Researcher: How does a small helical protein grip a surface of strands and loops where greasy side chains lie among polar and charged ones? The target is an anti-sigma factor from an unclassified Acidobacteriota bacterium, and the binder has 66 residues.

Target sequence: MAFRVRQHAAVVTLAMLAVLASGCAKRVKFRPSPLAGKGTATAKVELTYDRNNTLEVKLSGVPDPAVLKPGYSRYVLWAATPDRQHIVNIGQLRVDEKMNAEINTLTPLRSFLLFITVESSGDVMTPGPDVIFEAPQTDW

Starting binder: DEELLFKAYEIVNKLVIEYRKKKGDIDTFELQKEKMAVYEDSEQINESLEEVYEKREEVVEEYLAQ

Co-folded model of the target and the binder:
């Protein structure tokens, strides 16, 4: 009796976890600015069982920041509220030798804007004027 | 409260920046998740969040010492 009940409970639990894991994900394509050239950027926003959704942001074919402006060294990912009253640096991206970059980060926000600037440092607290990618508003 | 949630998010990401300045290439994603879990439910700790921000260098040093 106990073995059979325990086995069935484990199967049901695993099935319920599998359903939750297959829940919601949104793929977002960034709109490039002229600074991007032929570069592209996408985000995968994945709902988790806690409130902190995962963000996987990938840049492909992007120029080295220093080529865009002397002194630039990093791309910076920003999250903002839709009214843009609150903007936070949620990660930096280092371009590799194949002109790609990737970051994993999170957002607890249910409605947010993502955009990417080119900066002299990955540690800047406010975005500069040179936006390379902007995403449409994401709502859950 | 969304304002407190965003304040926690902002402070956590500033701590991540401080860690990166001191440690270099550390895996900040797990740290970010840990601190969000602690701070995002803390409606009563608004004063604590401001204290964390003011003492961010000390908070980072204490964490790295573990």
């Amino acid at each position: 009796m106990a073995f059979r009940v325990r086995q069935h409970a484990a199967v049901v639990t695993l099935a319920m976890l599998a359903v939750l894991a297959s829940g919601c994900a949104k793929r977002v394509k960034f709109r490039p600015s002229p600074l991007a050239g032929k570069g592209t950027a996408t985000a995968k926003v994945e709902l988790t069982y806690d409130r902190n959704n995962t963000l996987e942001v990938k840049l492909s074919g992007v120029p080295d920041p220093a080529v865009l402006k002397p002194g630039y060294s990093r791309y910076v990912l920003w999250a903002a509220t839709p009214d843009r009253q609150h903007i936070v640096n949620i990660g930096q991206l280092r371009v590799d030798e194949k002109m790609n970059a990737e970051i994993n980060t999170l957002t607890p926000l249910r409605s947010f804007l993502l955009f990417i600037t080119v900066e002299s440092s990955g540690d800047v607290m406010t975005p500069g004027p040179d936006v390379i990618f902007e995403a449409p508003q994401t709502d859950w | 409260d969304e304002e407190l949630l965003f304040k926690a998010y902002e402070i956590v990401n500033k701590l991540v920046i401080e860690y990166r300045k001191k440690k270099g290439d550390i895996d900040t994603f797990e740290l970010q998740k840990e601190k969000m879990a602690v701070y995002e439910d803390s409606e009563q700790i608004n004063e604590s969040l401001e204290e964390v921000y003011e003492k961010r260098e000390e908070v980072v040093e204490e964490y790295l010492a573990q």

Modeller: It has to cover the greasy parts without leaving buried polar groups short of partners. The structures and binding effects discussed here are computed predictions, not experimental observations.

Researcher: Each step mutates the binder, starting from the running best. What comes of p.Phe6Ile, p.Phe29Leu and p.Glu40Tyr?

Modeller: Predicted binding is stronger, and this becomes the running best. In helix 1, Ile6 keeps the target's Thr81 and His86 but gives up Phe6's contacts with Ile87, Val88 and Leu109. In helix 2, Leu29 leaves target Thr54 while staying against Asn104, Thr105 and Leu106. Tyr40 keeps a hydrogen bond to target Asn52 and adds one to the Arg51 backbone. Binder Glu43 also gains a salt bridge with Arg51. The added polar bonds may help, but no mutation can be credited individually.

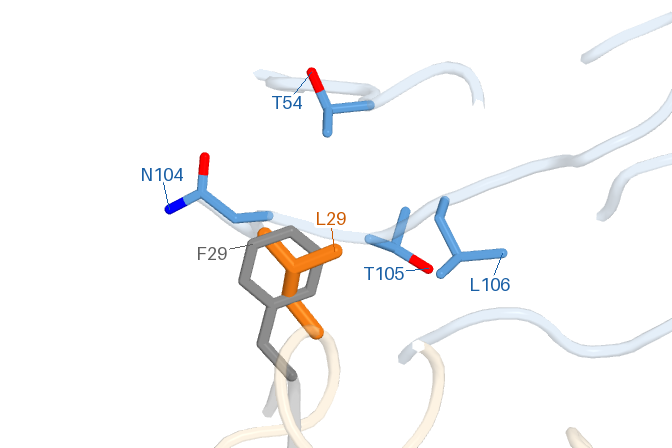
p.Phe29Leu beside target Thr54, Asn104, Thr105 and Leu106, with the old side chain gray, the new one orange and target residues blue. Dashes in these pictures mark polar contacts in a single prediction; the discussion ignores those that don't recur across predictions.

Researcher: What about p.Tyr9Phe, p.Glu10Gln and p.Arg56Met?

Modeller: The design ranks worse. Tyr9, in helix 1, lies against target Ile90 and Leu106 through Leu109, and hydrogen-bonds to the Leu106 backbone. Phenylalanine keeps much of the packing but lacks the hydroxyl for that bond. Neighboring Gln10 only grazes target His86, to which Glu10 hydrogen-bonds. Position 56, in helix 3, stays off the interface.

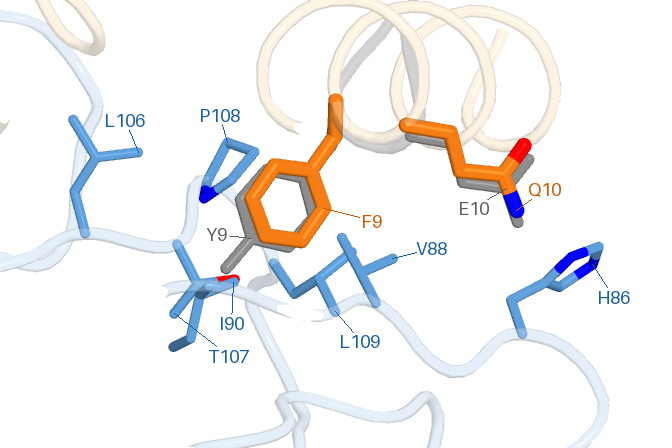
p.Tyr9Phe and p.Glu10Gln near target His86, Ile90 and Leu106.

Researcher: And p.Tyr9Phe and p.Glu10Gln with p.Val52Ile?

Modeller: Again the predicted effect is negative. Binder position 52, in helix 3, has no lasting target contact. This time Gln10 keeps the bond to target His86, yet both Tyr9 and binder Gln32 again lose their bonds to the target's Leu106 backbone. That points toward the missing hydroxyl, without isolating it.

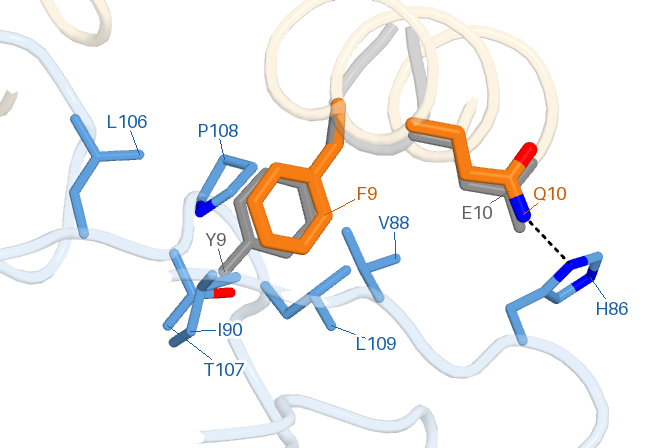
p.Tyr9Phe and p.Glu10Gln with target His86, Val88 and Leu106 through Leu109.

Researcher: How do p.Tyr9Met, p.Arg20Thr and p.Gln32Tyr fare?

Modeller: Predicted binding is far weaker, and no reliable complex emerges to inspect. The mutations remove Tyr9's ring and hydroxyl, the salt bridge from helix 1's Arg20 to target Asp123, and the helix 2 amide that bonds to target Thr105 and Leu106. Any of these losses could matter.

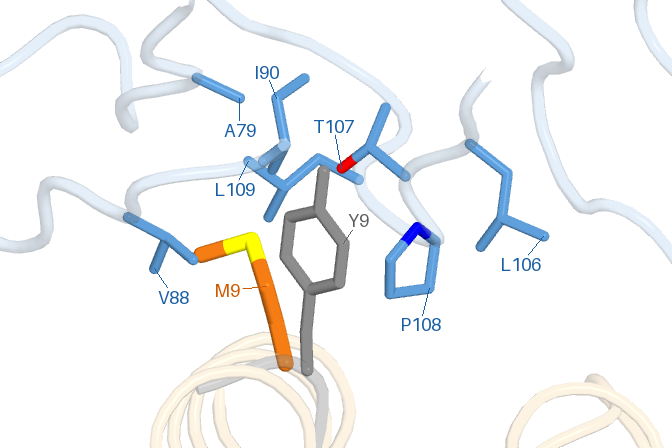
p.Tyr9Met among target Ala79, Val88, Ile90 and Pro108.

Researcher: What happens with p.Gln32Arg and p.Arg56Met?

Modeller: The pair is computed to be favorable and becomes the running best, retaining Ile6, Leu29 and Tyr40. Arg32 keeps the hydrogen bond to target Thr105 and trades the Leu106 backbone bond for one to the Ile90 backbone. Its length and hydrogen-bond donors plausibly suit it to bridging these strands. Binder Asp25 regains a salt bridge with target Arg94, while Arg20 loses its bond to the target's Gly122 backbone. Met56 makes no stable contact, so Arg32 is the likelier cause, though it is not tested alone.

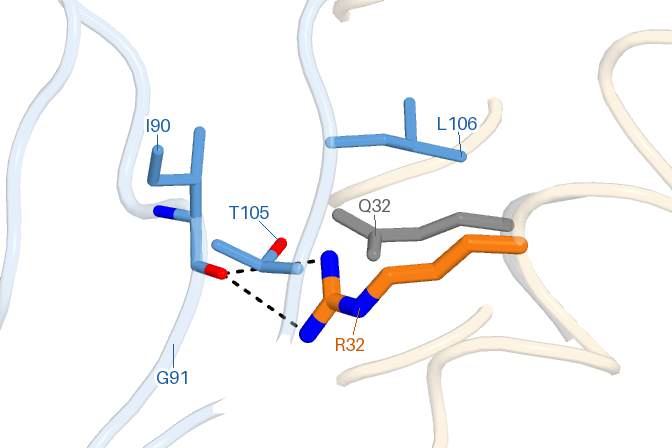
p.Gln32Arg beside target Ile90, Gly91, Thr105 and Leu106.

Researcher: Suppose the mutations are p.Tyr9Phe, p.Glu10Gln and p.Asn13Ala?

Modeller: That design ranks far worse, and its placement is uncertain. In the running best, Tyr9 hydrogen-bonds to target Thr107 as well as Leu106, and Asn13, a helical turn away, rests on target Val88 and Ile90. Removing the hydroxyl and shortening residue 13 could loosen the middle of helix 1.

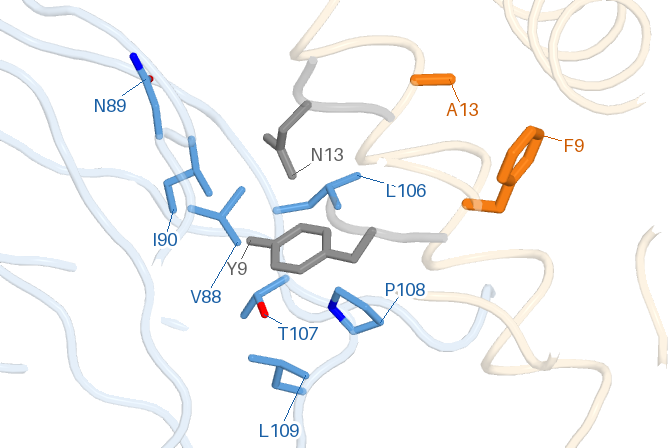
p.Tyr9Phe and p.Asn13Ala overlaid on the earlier design's pose, near target Val88, Ile90 and Leu106.

Researcher: And p.Tyr9Phe and p.Asn13Ala with p.Arg20Ile?

Modeller: The predicted effect is strongly negative, with no dependable binding geometry. Beyond the same changes at 9 and 13, a short branched side chain replaces the arginine lying against target Gln92. Its share of the loss is unclear.

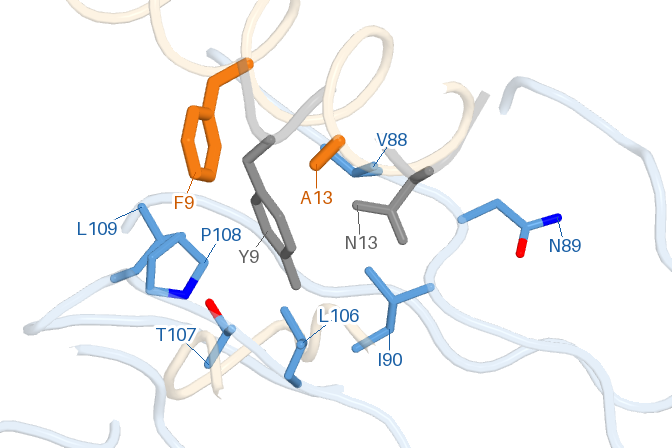
p.Tyr9Phe and p.Asn13Ala superimposed on the earlier design's pose, beside target Val88, Asn89 and Thr107.

Researcher: What do p.Tyr9Phe and p.Asn13Ala do by themselves?

Modeller: Predicted binding is still far weaker, so this pair suffices without changes at 10 or 20. Phe9 stays on the target's hydrophobic patch but bonds to neither Leu106 nor Thr107. Ala13 loses target Ile90 and only brushes Val88 and Asn89. A ring in place apparently cannot make up for the lost bonds and the thinner packing beside it.

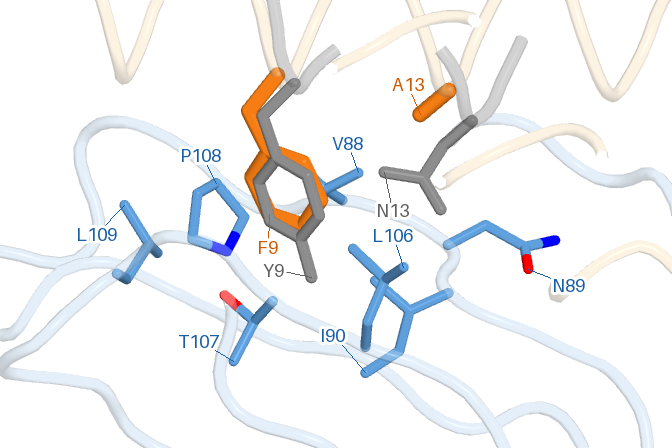
p.Tyr9Phe and p.Asn13Ala against target Val88, Asn89, Ile90 and Leu106 through Leu109.

Researcher: How about p.Tyr9Ile, p.Leu29Thr and p.Arg32Ile?

Modeller: They are computed to be highly unfavorable, leaving no trustworthy pose. Isoleucine side chains cannot supply the hydrogen bonds of Tyr9 or Arg32, and threonine offers less nonpolar surface than Leu29. All of these positions meet target Leu106, so that region may lose support from both helices.

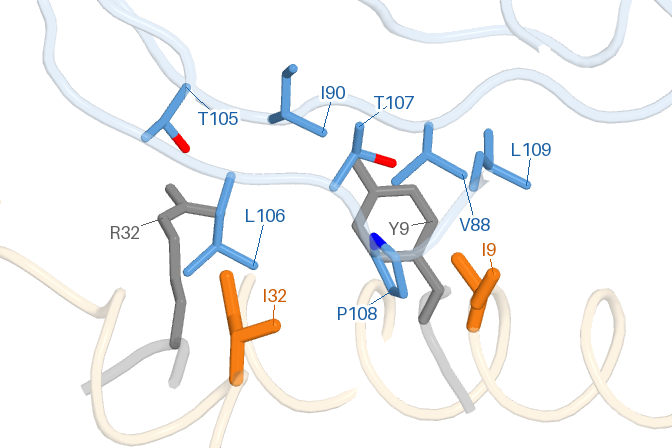
p.Tyr9Ile and p.Arg32Ile around target Ile90, Thr105 and Leu106.

Researcher: What is the result of p.Leu29Val, p.Lys33Tyr and p.Glu43Met?

Modeller: The variant ranks much worse and has no convincing docked position. Along helix 2, valine shortens the side chain against target Asn104 through Leu106, a rigid ring replaces the flexible Lys33 on Leu106, and methionine cannot form Glu43's salt bridge with target Arg51. Their effects cannot be separated.

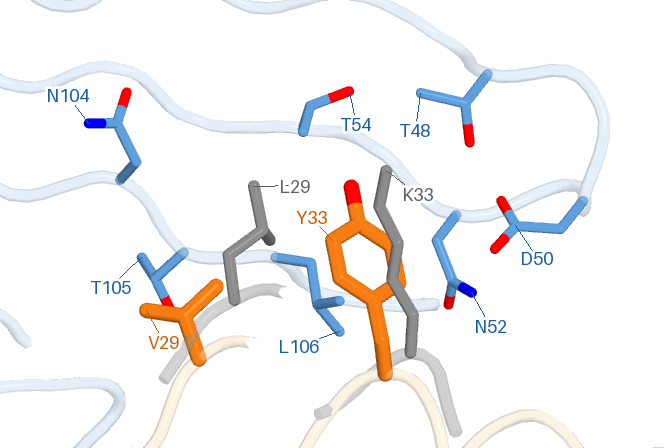
p.Lys33Tyr and p.Leu29Val near target Asn52, Thr54, Asn104 and Leu106.

Researcher: Where do p.Leu5Arg, p.Asp25Tyr and p.Lys33Val lead?

Modeller: To much weaker predicted binding, with the arrangement unresolved. Leu5, early in helix 1, covers target Pro108, a nonpolar partner that probably suits arginine poorly. Tyrosine removes the charge with which Asp25, in the binder's loop, pairs with target Arg94. Valine may not reach target Leu106 as Lys33 does.

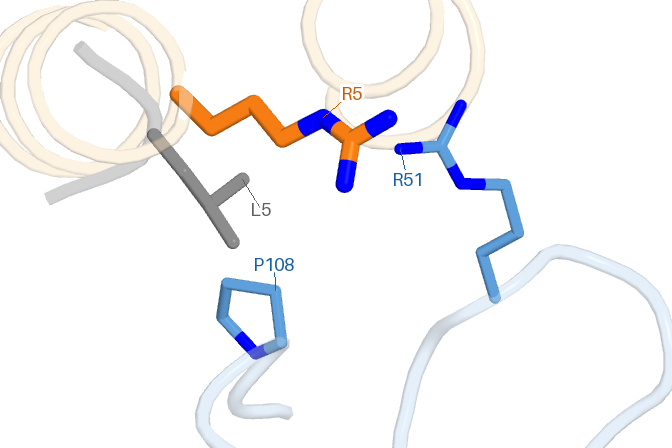
p.Leu5Arg laid onto the earlier design's pose, with target Arg51 and Pro108.

Researcher: What of p.Asn13Tyr and p.Tyr40Leu?

Modeller: Their predicted effect is heavily negative, and the binder has no well-defined position. A large ring may crowd the space Asn13 occupies over target Val88 and Ile90. Meanwhile, leucine's side chain cannot reproduce Tyr40's hydrogen bonds to target Arg51 and Asn52.

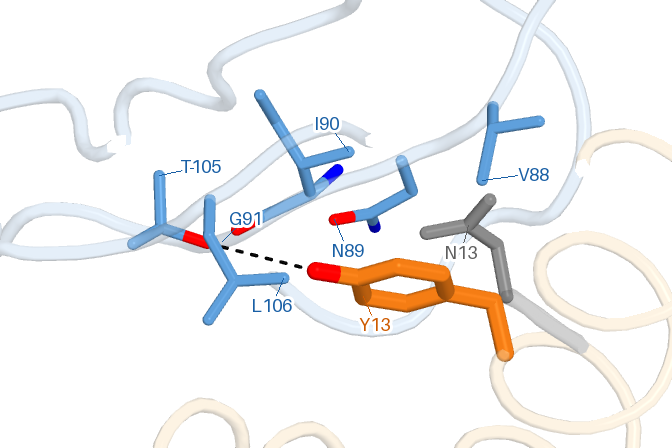
p.Asn13Tyr beside target Val88 through Gly91, Thr105 and Leu106.

Researcher: And p.Asn13Trp, p.Leu29Ile and p.Lys33Leu?

Modeller: This combination ranks far worse, also without a credible complex. Tryptophan puts still more bulk at 13, which could hold helix 1 away from the target strand. The other mutations reshape the surface facing target Leu106, so crowding remains only an inference.

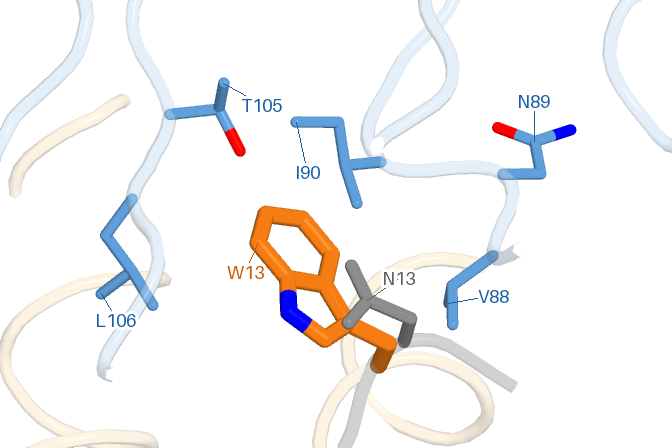
p.Asn13Trp placed on the earlier design's pose, near target Val88, Asn89 and Ile90.

Researcher: How does p.Asn13Ser do with p.Arg20Ile?

Modeller: Predicted binding is much weaker, with no reliable pose. Serine is polar but may be too short to cover target Val88 and Ile90, and isoleucine may fall short of target Gln92. Both smaller and larger replacements at 13 appear in losing designs, suggesting a close fit, although each comes with other mutations.

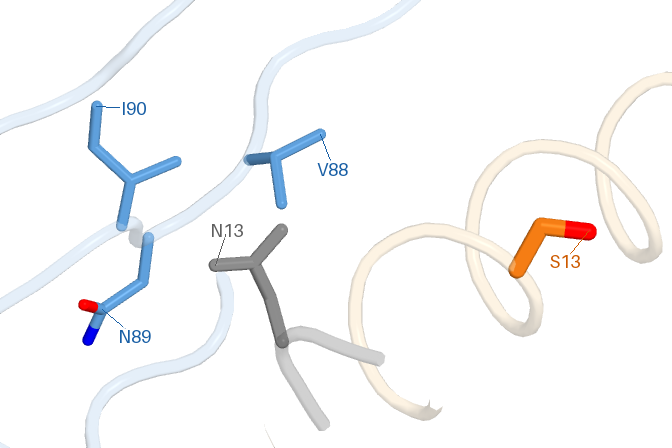
p.Asn13Ser overlaid on the earlier design's pose, with target Val88, Asn89 and Ile90.

Researcher: What about p.Leu29Phe and p.Tyr40Arg?

Modeller: The pair is computed to be unfavorable. Phe29 regains target Thr54, but binder Arg32 loses its bond to target Thr105. Arg40 keeps the bond to the target's Arg51 backbone, loses the one to Asn52, and brings positive charge close to Arg51. Repulsion and lost bonds may outweigh the extra packing.

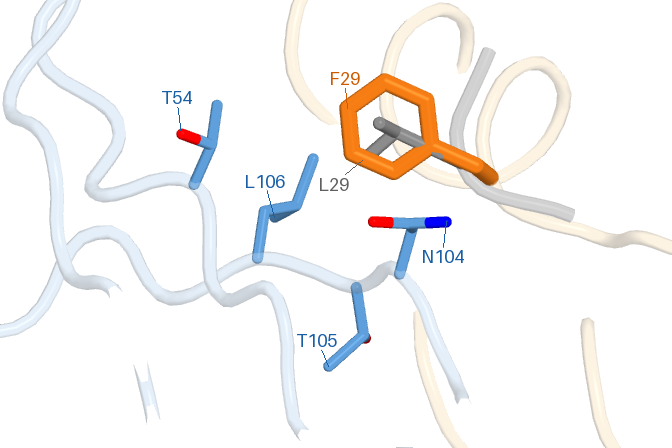
p.Leu29Phe against target Thr54, Asn104, Thr105 and Leu106.

Researcher: How do p.Ile17Tyr and p.Glu43Gln compare?

Modeller: They rank far worse than the running best. Ile17, in helix 1, touches target Asn89 and Asp123, whereas Tyr17 keeps only Asp123, a contact that binder Lys21 now loses. Neutral Gln43 gives up the salt bridge to target Arg51. The interface thus thins in separate regions, and either could be responsible.

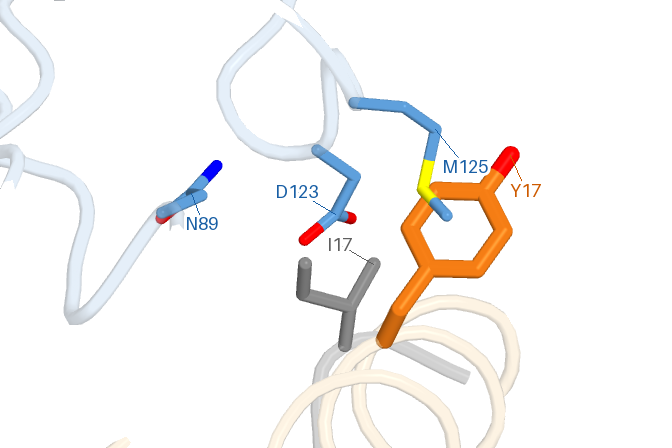
p.Ile17Tyr near target Asn89, Asp123 and Met125.

Researcher: What if p.Tyr9Trp joins p.Leu29Phe and p.Tyr40Arg?

Modeller: The predicted effect is strongly negative, a larger loss than with the latter two alone, which implicates Trp9. It adds contacts with target Ala79 and Val88 but loses Tyr9's hydrogen bonds to Leu106 and Thr107. More hydrophobic contact seems a poor substitute for a well-placed hydroxyl. Arg40 again sits near the like charge of target Arg51.

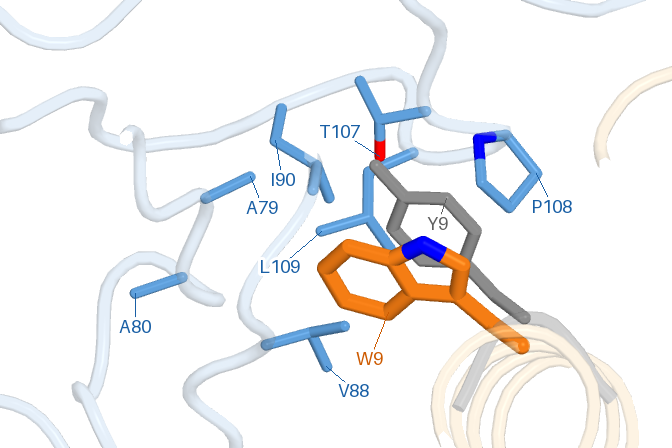
p.Tyr9Trp among target Ala79, Val88, Ile90 and Thr107 through Leu109.

Researcher: What do p.Lys14Leu, p.Arg20Ala and p.Leu29Phe give?

Modeller: Far weaker predicted binding. In helix 1, Leu14 touches target Met125 as lysine does, while Ala20 loses target Gln92. Phe29 reaches target Thr54, but binder Lys33 leaves Leu106. Binder Lys21 even gains a salt bridge with target Asp123, so the contacts do not readily explain a loss this large.

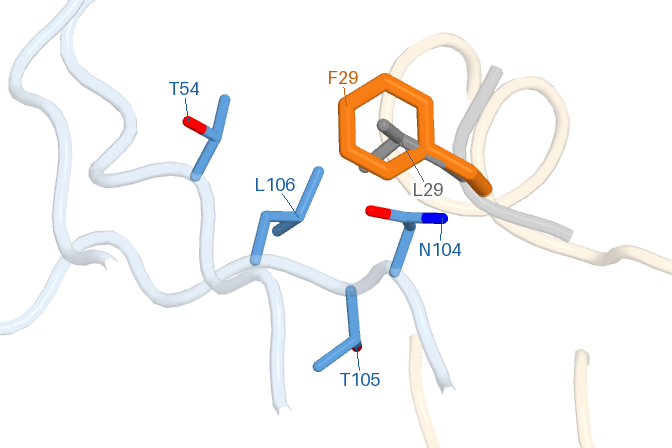
p.Leu29Phe with target Thr54 and Asn104 through Leu106.

Researcher: And p.Arg32Leu with p.Met36Asn?

Modeller: These are computed to be very unfavorable, and the binder's placement is unreliable. Leucine cannot make Arg32's bonds to target Ile90 and Thr105. A turn along helix 2, short polar asparagine replaces the methionine against target Pro108, probably weakening that nonpolar contact.

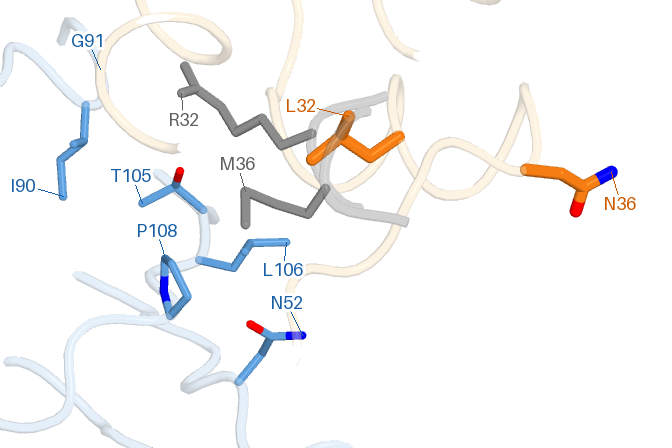
p.Arg32Leu and p.Met36Asn near target Ile90, Thr105, Leu106 and Pro108.

Researcher: Which design comes out best overall?

Modeller: The one from step five, carrying p.Phe6Ile, p.Phe29Leu, p.Gln32Arg, p.Glu40Tyr and p.Arg56Met. It ranks far better than the start, and its interface is predicted with confidence.

Its sequence is: DEELLIKAYEIVNKLVIEYRKKKGDIDTLELRKEKMAVYYDSEQINESLEEVYEKMEEVVEEYLAQ

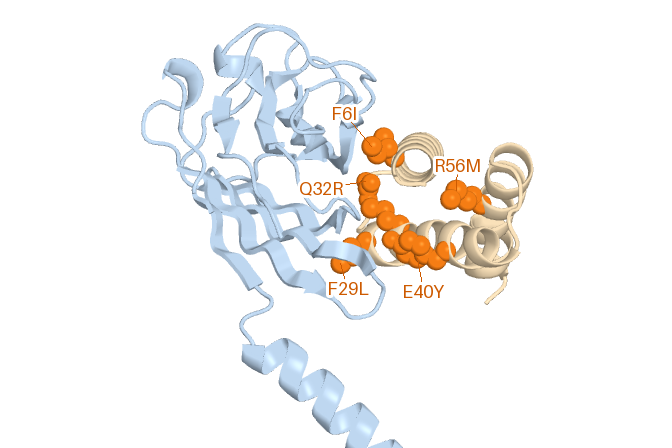
The whole final complex, with the target pale blue, the binder pale orange and side chains that differ from the start as orange spheres.

Researcher: So what does this target want from a binder?

Modeller: The predictions favor hydrogen bonds set within close packing around the target's Ile90 and Thr105 through Pro108. On the binder, that means tyrosine at 9 for both ring and hydroxyl, a modest side chain like asparagine at 13, and a long donor like arginine at 32. Leu5 and Met36 cover target Pro108, while Leu29 and Lys33 flank target Leu106.

Toward the edges, they favor binder Tyr40 bonding to target Arg51 and Asn52, and acidic residues at 25 and 43 facing target Arg94 and Arg51. Binder Ile6 and Glu10 meet target His86, Ile17 meets Asn89, and Arg20 reaches Gln92.

They argue against trading hydrogen-bonding side chains for greasy ones, shrinking or enlarging residue 13, shortening residue 20, and placing positive charge beside target Arg51. Because the mutations come in groups, most of these preferences are inferred, with the clearest single-residue evidence favoring tyrosine over tryptophan at 9.